Student: The target is the molybdopterin synthase sulfur carrier subunit from Verrucomicrobiota.

Target sequence: MKLRVLFFSVLRDITGTDEISVEVPAGATMGELLAQVEARWPKIAEWQGSLLLALDQTYVKRDEPLHDGGEVAIMPPVQGG

Starting antibody Fv, numbered sequentially along each chain: VH: QVQLQESGPGLVKPSETLSLTCTVSGFSVSSYSLHWVRQAPGKGLEWLGVILLKGKTIYNTPFTSRLTISVDTSKNQFSLKLSSVTAADTAVYYCARSSMWTLYHWGQGTLVTVSS VL: EIVLTQSPDFQSVTPKEKVTITCRASQSVVFMLHWYQQKPDQSPKLLIKHASELVSGIPSRFSGSGSGTDFTLTINSLEAEDAATYYCQQSFQFPITFGQGTKLEIK

In silico complex, binder last:
């Protein structure tokens, strides 16, 4: 399934983009998607669980199940940038 | 080019239902969060609600019992219905599309007057 | 609900002066605070997003600053075309809310 992933603030500086498309297995959770993002950009892992995460503009935790075509927002808890 | 345009009757009688349509081009209504905002004459902006990508609606607290926002993907339109209107609902009504959680693209607005 | 309070409500200004408009949130919105300009009979126009990011096509005399609860819009050399009403808006949590507006007029 495909997700739109939005990066805010200093995270855009790390990734070089506002938005990417990420493909994850069916039944994947927010935490599993975030693990893929952190593998590609290890500096994002430095927030160690303090990131604000949203699915379809609703704040969620890492155990939240994802859905095809969903919008994921990843934000630092303070402006870093 | 992204465009939004509101349409509907400019005059609505008290106690009736205000009904507006936003016609969009340059994007699909199924791909973005879509908002309604209004502005009473000489007053500030008031957010009414949003329809999210999965069709979930979130309405501002004063409107939860009267407001319906819906999408028609076949016509690439989304709509607003506000029931039981009074003179206090007289306003310019805007549709808007969010980008990066901001209201980046706005329609031109349409004035709706609630009067006998 | 997050209440946004702007200051001042109204200001009469001379061209080329520096103008500062403030927005205070009743609780932290982190950086999810945006500024709009609205001229008479026009739709709102996004100027600044995410506290400090200037929108493409907006003149560089506009800038935004702040985080958390206290935010500022600055116009560094007012031009006559900047006469408008300015709104702050937060998107940190639903319901989305706007400040009450700040009207700028030219002397």
């Amino acid at each position: 399934m495909k997700l739109r992933v939005l990066f805010f603030s200093v995270l855009r500086d790390i990734t070089g983009t506002d938005e990417i498309s990420v493909e994850v297995p069916a039944g994947a959770t927010m935490g599993e998607l975030l693990a893929q993002v952190e593998a590609r950009w290890p500096k994002i892992a430095e927030w160690q669980g303090s990131l604000l995460l949203a699915l379809d503009q609703t704040y969620v935790k890492r155990d939240e199940p994802l859905h095809d075509g969903g919008e994921v927002a990843i934000m630092p808890p303070v402006q870093g940038g | 080019q992204v465009q939004l345009q509101e349409s509907g009757p400019g005059l609505v009688k008290p106690s009736e239902t205000l009904s507006l349509t936003c016609t969009v081009s340059g994007f699909s209504v199924s791909s973005y969060s879509l908002h309604w905002v209004r502005q009473a004459p000489g007053k500030g902006l008031e957010w009414l609600g949003v329809i999210l990508l999965k069709g979930k609606t979130i309405y501002n607290t004063p409107f939860t019992s009267r407001l319906t926002i819906s999408v028609d993907t076949s016509k690439n339109q989304f709509s607003l219905k506000l029931s039981s209107v009074t003179a206090a609902d007289t306003a310019v009504y805007y549709c808007a599309r969010s980008s990066m959680w901001t209201l980046y693209h706005w329609g031109q607005g349409t004035l709706v007057t609630v009067s006998s | 609900e997050i209440v946004l309070t702007q200051s001042p409500d109204f200001q009469s200004v001379t061209p080329k002066e520096k103008v500062t408009i403030t927005c205070r949130a009743s609780q932290s919105v982190v950086f999810m605070l945006h500024w709009y300009q609205q001229k008479p009979d026009q739709s709102p126009k996004l100027l600044i997003k995410h506290a400090s990011e200037l929108v493409s096509g907006i003149p560089s005399r506009f800038s935004g600053s702040g985080s958390g609860t206290d935010f500022t819009l600055t116009i560094n050399s007012l031009e006559a075309e900047d006469a408008a009403t300015y709104y702050c808006q937060q998107s940190f949590q639903f319901p989305i809310t706007f400040g009450q507006g700040t009207k700028l007029e030219i002397k």

Tutor: All structures and binding outcomes here are computed predictions, not measurements.

Student: How does the first candidate, heavy S33→R, fare?

Tutor: Heavy S33, in CDR-H1, hydrogen-bonds to target Q57. Arginine is predicted to bind far worse than the start. No reliable placement emerges, perhaps because such a long side chain cannot fit where serine sits.

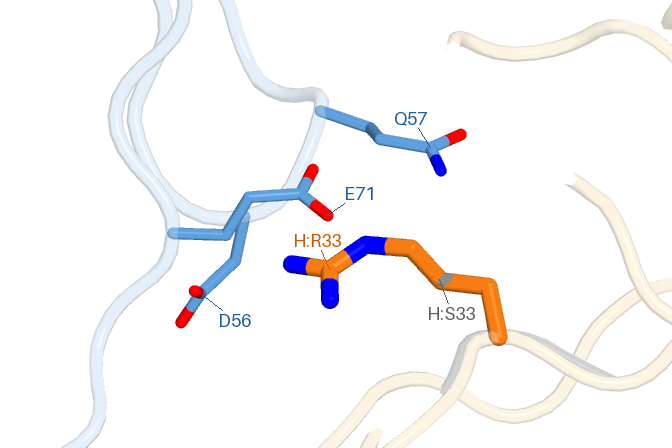
Heavy S33→R overlaid on the earlier pose, with the old side chain gray, the new one orange and target D56, Q57 and E71 blue. In every panel, a dashed line is a polar contact in that particular model; only those that persist from model to model count as bonds in the text.

Student: What about light V30→I, in CDR-L1?

Tutor: The valine rests against target P77 and V78. The substitution is expected to help, and this candidate becomes the running best. Isoleucine only grazes target L52, P76 and P77, while heavy Y32 gains contact with target R4. The benefit may come from a small shift across the interface.

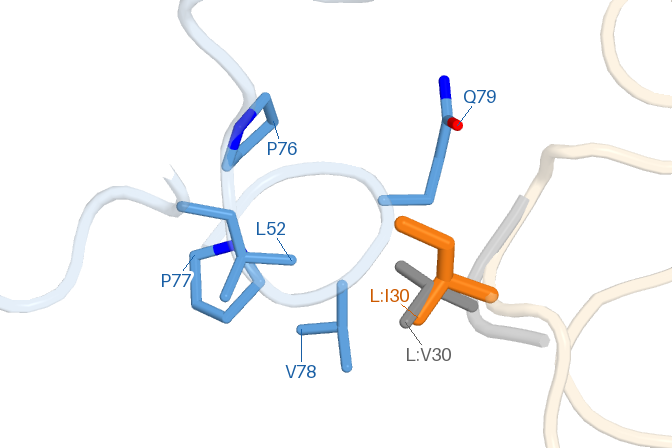
Light V30→I with target L52, P76, P77, V78 and Q79.

Student: And light F94→Y?

Tutor: This CDR-L3 phenylalanine lies against target Q57. Predicted binding is about the same, so phenylalanine stays. Tyrosine hydrogen-bonds to the target Q57 backbone and heavy S98 also bonds to that residue, but heavy W101 loses its bond to target E71. These changes may cancel.

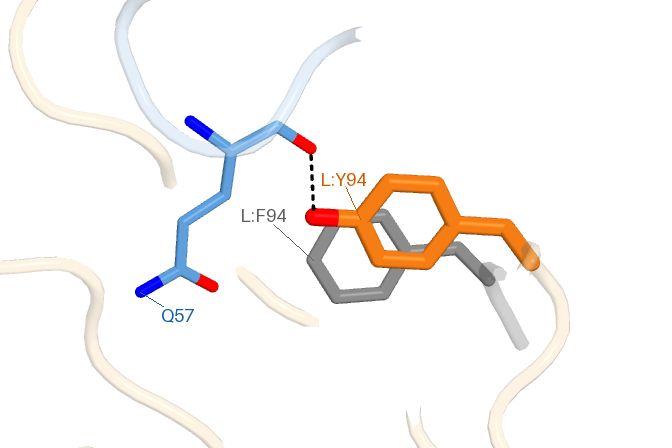
Light F94→Y beside target Q57.

Student: What happens with heavy W101→F, in CDR-H3?

Tutor: The tryptophan nestles among target F8, A54, Q57, Y59, A73 and M75 and hydrogen-bonds to E71. Phenylalanine is predicted to weaken binding greatly and is dropped. Its complex is uncertain, but a smaller ring lacking the indole NH would presumably sacrifice both packing and the hydrogen bond.

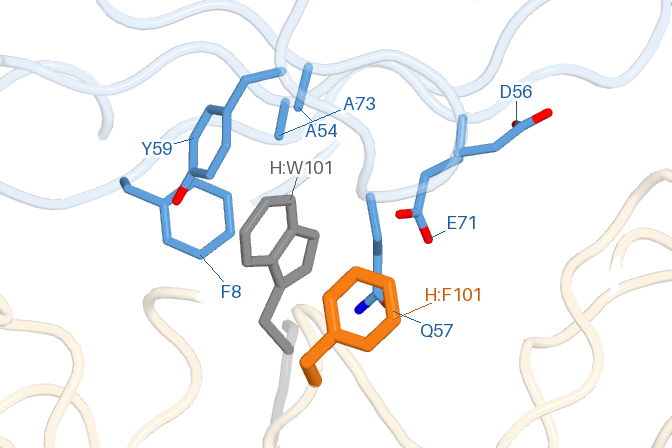
Heavy W101→F overlaid on the earlier pose, near target F8, Q57, Y59 and E71.

Student: And heavy W101→T?

Tutor: Replacing the same tryptophan with threonine is also expected to hurt badly, so the running best stands. No dependable pose results. Threonine can donate a hydrogen bond, but is probably too short to reach target E71 or cover the hydrophobic patch.

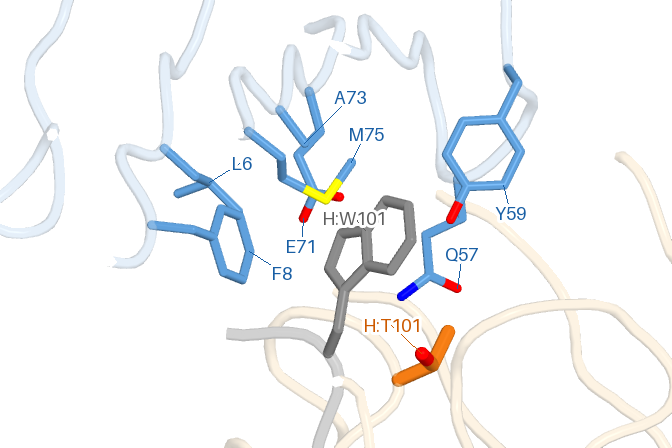
Heavy W101→T overlaid on the earlier pose, near target F8, E71, A73 and M75.

Student: What does heavy Y32→W do?

Tutor: That CDR-H1 tyrosine leans on target R4. The candidate is predicted to bind far more weakly and is set aside. Its contacts cannot be assigned with confidence; the larger ring may not fit.

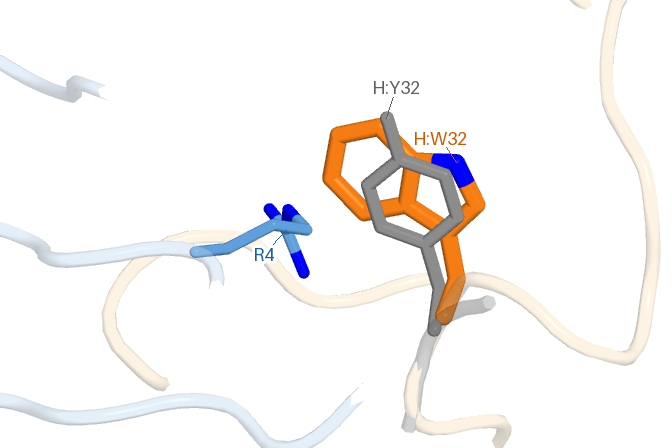
Heavy Y32→W overlaid on the earlier pose, beside target R4.

Student: How about heavy K56→N, in CDR-H2?

Tutor: The lysine only brushes target T58. Asparagine is predicted to diminish binding sharply, so lysine remains. There is no trustworthy pose, and that faint original contact does not explain so large a loss.

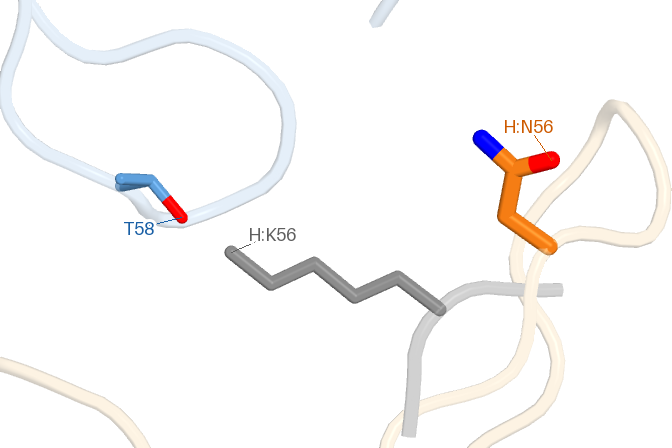
Heavy K56→N beside target T58.

Student: And heavy K54→R, in the same loop?

Tutor: This lysine sits against target H67. Arginine is predicted to strengthen binding and joins light I30 in the running best. It keeps that contact, hydrogen-bonds to target H67 and forms a salt bridge with target D56. Light S52 also bonds to target Q79. Arginine's broad guanidinium group probably helps by engaging neighboring partners at once.

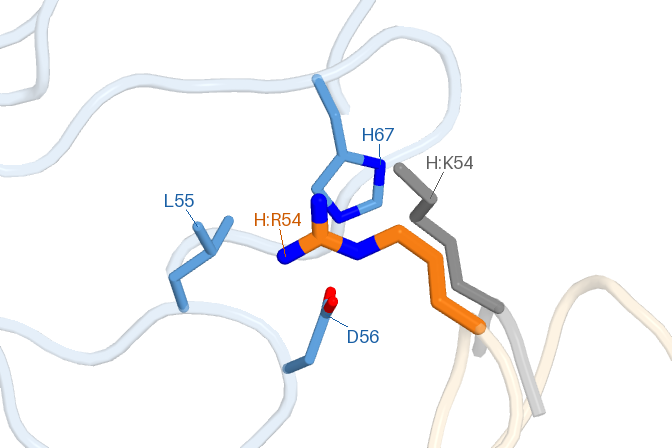
Heavy K54→R with target L55, D56 and H67.

Student: What comes of light I96→W?

Tutor: This CDR-L3 isoleucine has no consistent contact with the target. The candidate is predicted to bind more tightly and becomes the running best. Tryptophan reaches target Q57, and heavy S98 gains a hydrogen bond to the same glutamine. The larger ring plausibly fills a gap and steadies it.

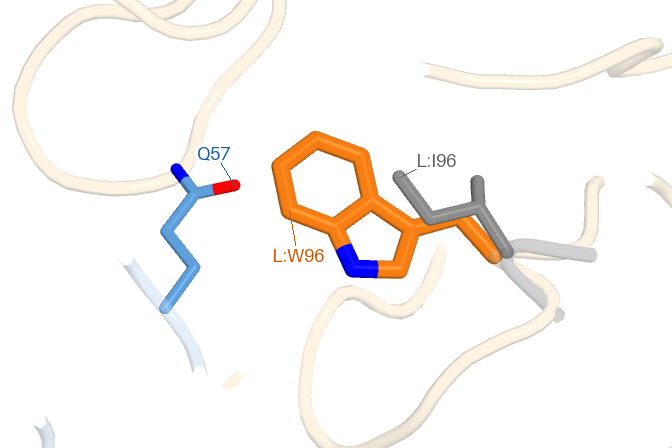
Light I96→W beside target Q57.

Student: And light S52→E, in CDR-L2?

Tutor: In the running best, the serine just skims target Q79. Binding is expected to stay much the same, and serine is retained. Glutamate finds no lasting partner on the target, so it may simply face solvent.

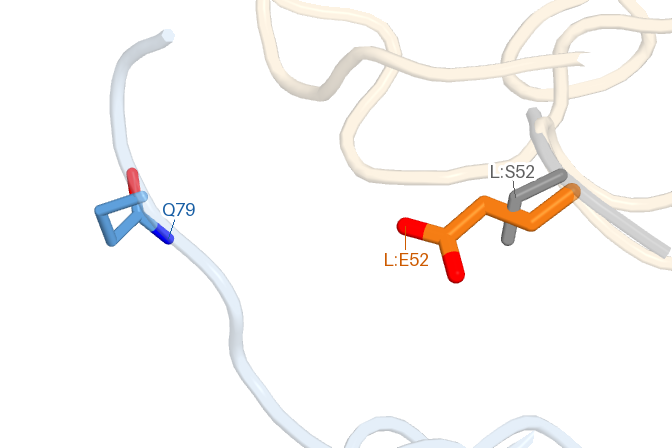
Light S52→E near target Q79.

Student: What about heavy W101→M?

Tutor: The tryptophan still covers the patch around target F8 and bonds to E71. Methionine is predicted to bind much worse and is not kept. It touches target F8, Q57 and M75 but gives up A54, Y59, A73 and the E71 bond, while contacts elsewhere reshuffle. A flexible hydrophobic chain apparently cannot replace the broad indole.

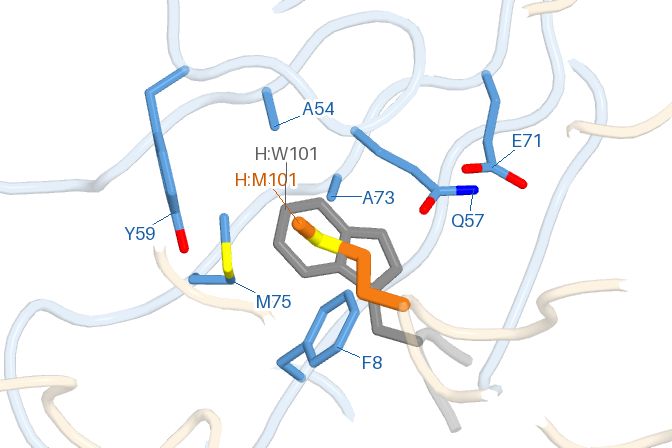
Heavy W101→M with target F8, A54, Q57, Y59, E71, A73 and M75.

Student: How does light F31→Y compare?

Tutor: This CDR-L1 ring contacts target F8, S9, M75, P76 and Q79. Little change in binding is predicted, so phenylalanine stays. Tyrosine trades target M75 for V78 and hydrogen-bonds to the P76 backbone, seemingly an even exchange.

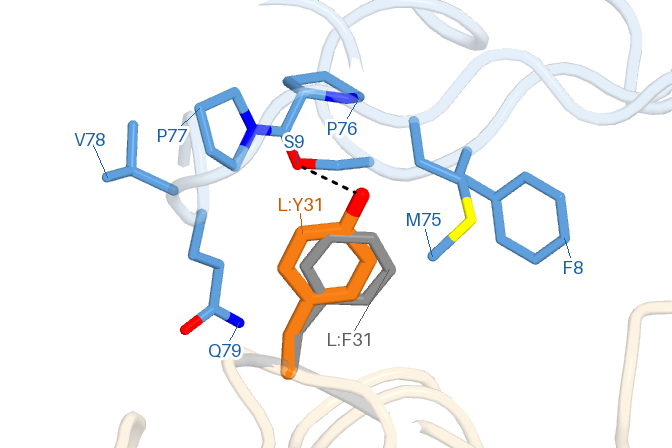
Light F31→Y with target F8, S9 and M75 through Q79.

Student: And heavy R54→F?

Tutor: The arginine engages target D56 and H67. This substitution is expected to hurt, so arginine is retained. Phenylalanine lies against target H67 and G69 without the salt bridge or hydrogen bond, which likely explains the decline. Heavy Y32, L53 and S98 also lose their respective contacts with target R4, D56 and Q57.

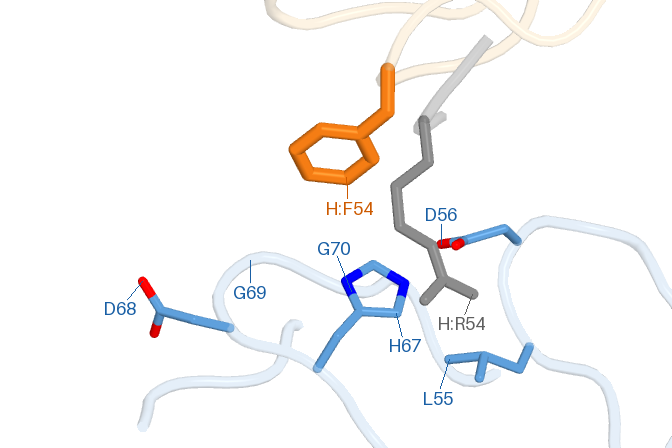
Heavy R54→F with target D56, H67 and G69.

Student: What does light M32→L do, in CDR-L1?

Tutor: The methionine touches target F8 and M75. Leucine is predicted to bind about equally well, leaving the running best unchanged. It meets the same residues, suggesting that either hydrophobic side chain serves.

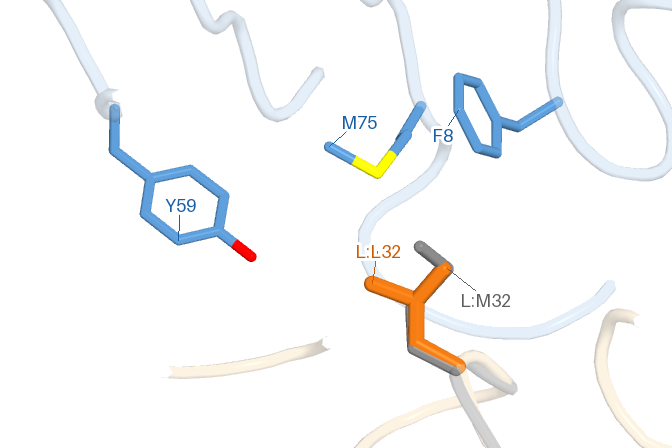
Light M32→L with target F8, Y59 and M75.

Student: And heavy S98→T?

Tutor: This CDR-H3 serine hydrogen-bonds to target Q57. The substitution is expected neither to help nor to hurt, and is not adopted. Threonine makes only glancing contact with that glutamine, so the bond may contribute little.

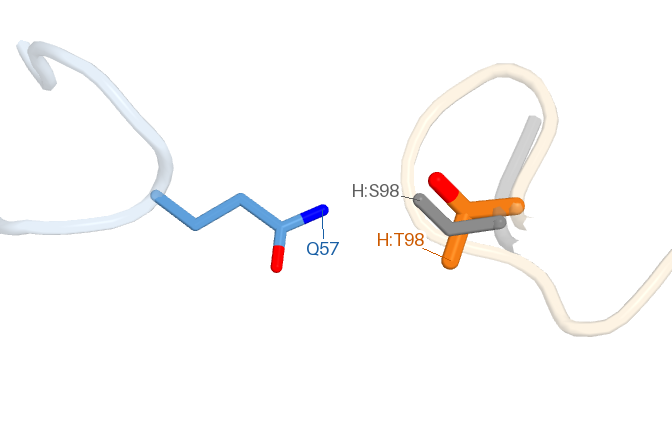
Heavy S98→T beside target Q57.

Student: How about heavy S33→F?

Tutor: This serine also hydrogen-bonds to target Q57. Phenylalanine is predicted to weaken binding severely and is discarded. The ring presses against target D56, Q57 and E71, but the serine's bond disappears. So do heavy R54's salt bridge, heavy W101's hydrogen bond and heavy Y32's contact with target R4. As with arginine here, bulk probably crowds a tight polar site.

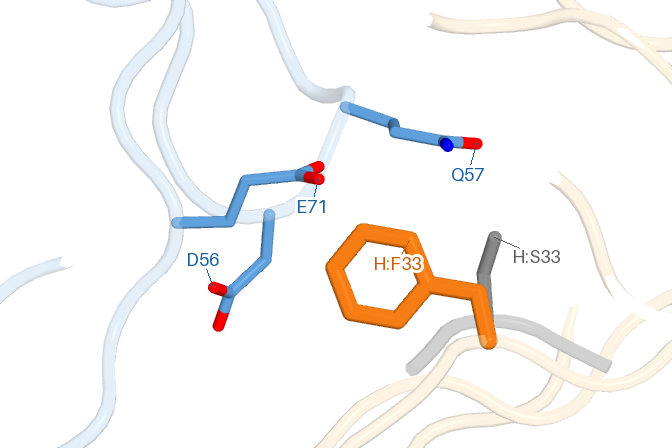
Heavy S33→F with target D56, Q57 and E71.

Student: What of heavy H35→Q?

Tutor: The histidine, in CDR-H1, lightly touches target Q57. Predicted binding hardly moves, and histidine stays. Glutamine makes no persistent target contact, but there was probably little to lose.

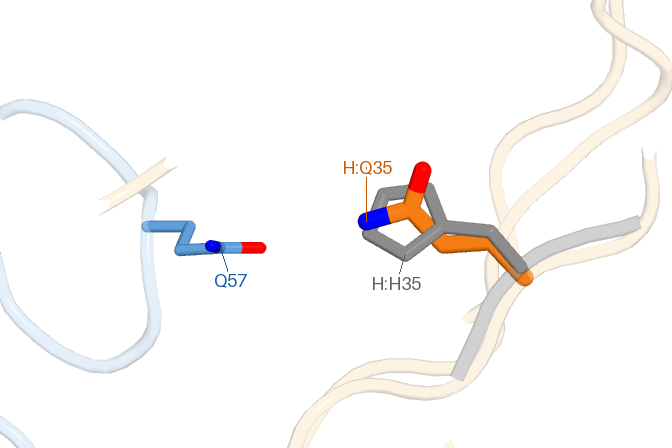
Heavy H35→Q near target Q57.

Student: And light A51→D?

Tutor: This CDR-L2 alanine is just within reach of target Q79. Aspartate is predicted to diminish binding and is left out. It has no stable target partner. Light I30 and F92 gain contact with target V78, but light F31 loses target Q79 and light F92 loses its packing against target Y59. An unpaired charge may unsettle the neighboring loops.

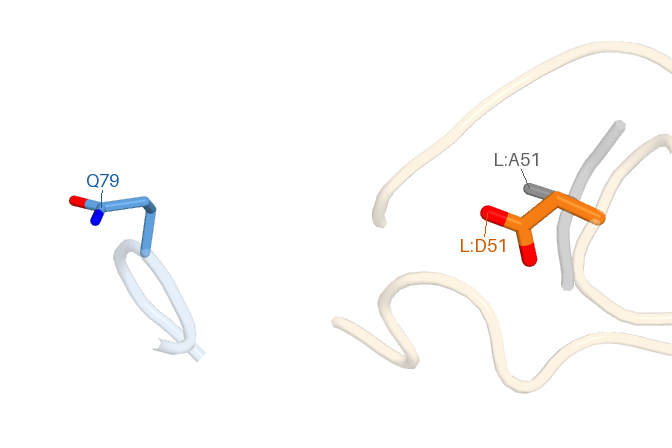
Light A51→D near target Q79.

Student: Which candidate is best overall?

Tutor: The one carrying light V30→I / heavy K54→R / light I96→W, which is predicted to bind far better than the start and has a confidently modelled interface.

Its sequence: VH: QVQLQESGPGLVKPSETLSLTCTVSGFSVSSYSLHWVRQAPGKGLEWLGVILLRGKTIYNTPFTSRLTISVDTSKNQFSLKLSSVTAADTAVYYCARSSMWTLYHWGQGTLVTVSS VL: EIVLTQSPDFQSVTPKEKVTITCRASQSVIFMLHWYQQKPDQSPKLLIKHASELVSGIPSRFSGSGSGTDFTLTINSLEAEDAATYYCQQSFQFPWTFGQGTKLEIK

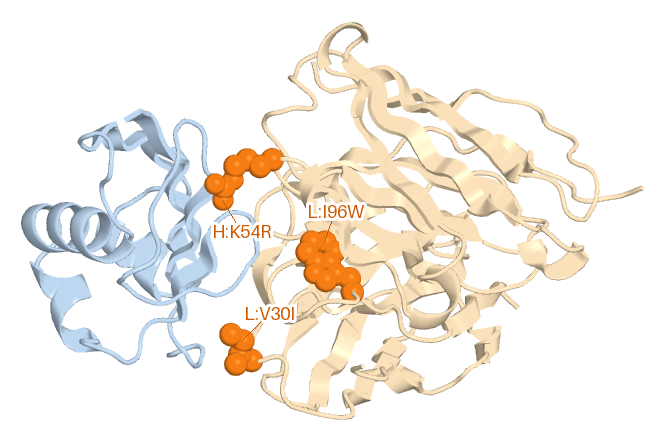
The whole final complex, with the target pale blue, the binder pale orange and side chains that differ from the start as orange spheres.

Student: What does this target want from a binder?

Tutor: The predictions favor a hydrophobic cover over the patch around target F8 and M75. Tryptophan at heavy 101 anchors it while bonding to target E71, supported by heavy M100, an aromatic ring at light 31 and methionine or leucine at light 32. Nearby, isoleucine is preferred to valine at light 30.

Around target Q57, they favor a small hydrogen-bonding serine at heavy 33, an aromatic ring at light 94 and tryptophan at light 96. Complementary charges complete the modelled site: heavy R54 pairs with target D56, and light E53, never varied here, with target R12.

They argue against shrinking heavy W101, adding bulk at heavy 32 or 33, swapping heavy R54 for a nonpolar ring or heavy K56 for asparagine, and placing aspartate at light 51. An extra hydrogen bond does not guarantee tighter predicted binding, so judge each new contact alongside what it displaces.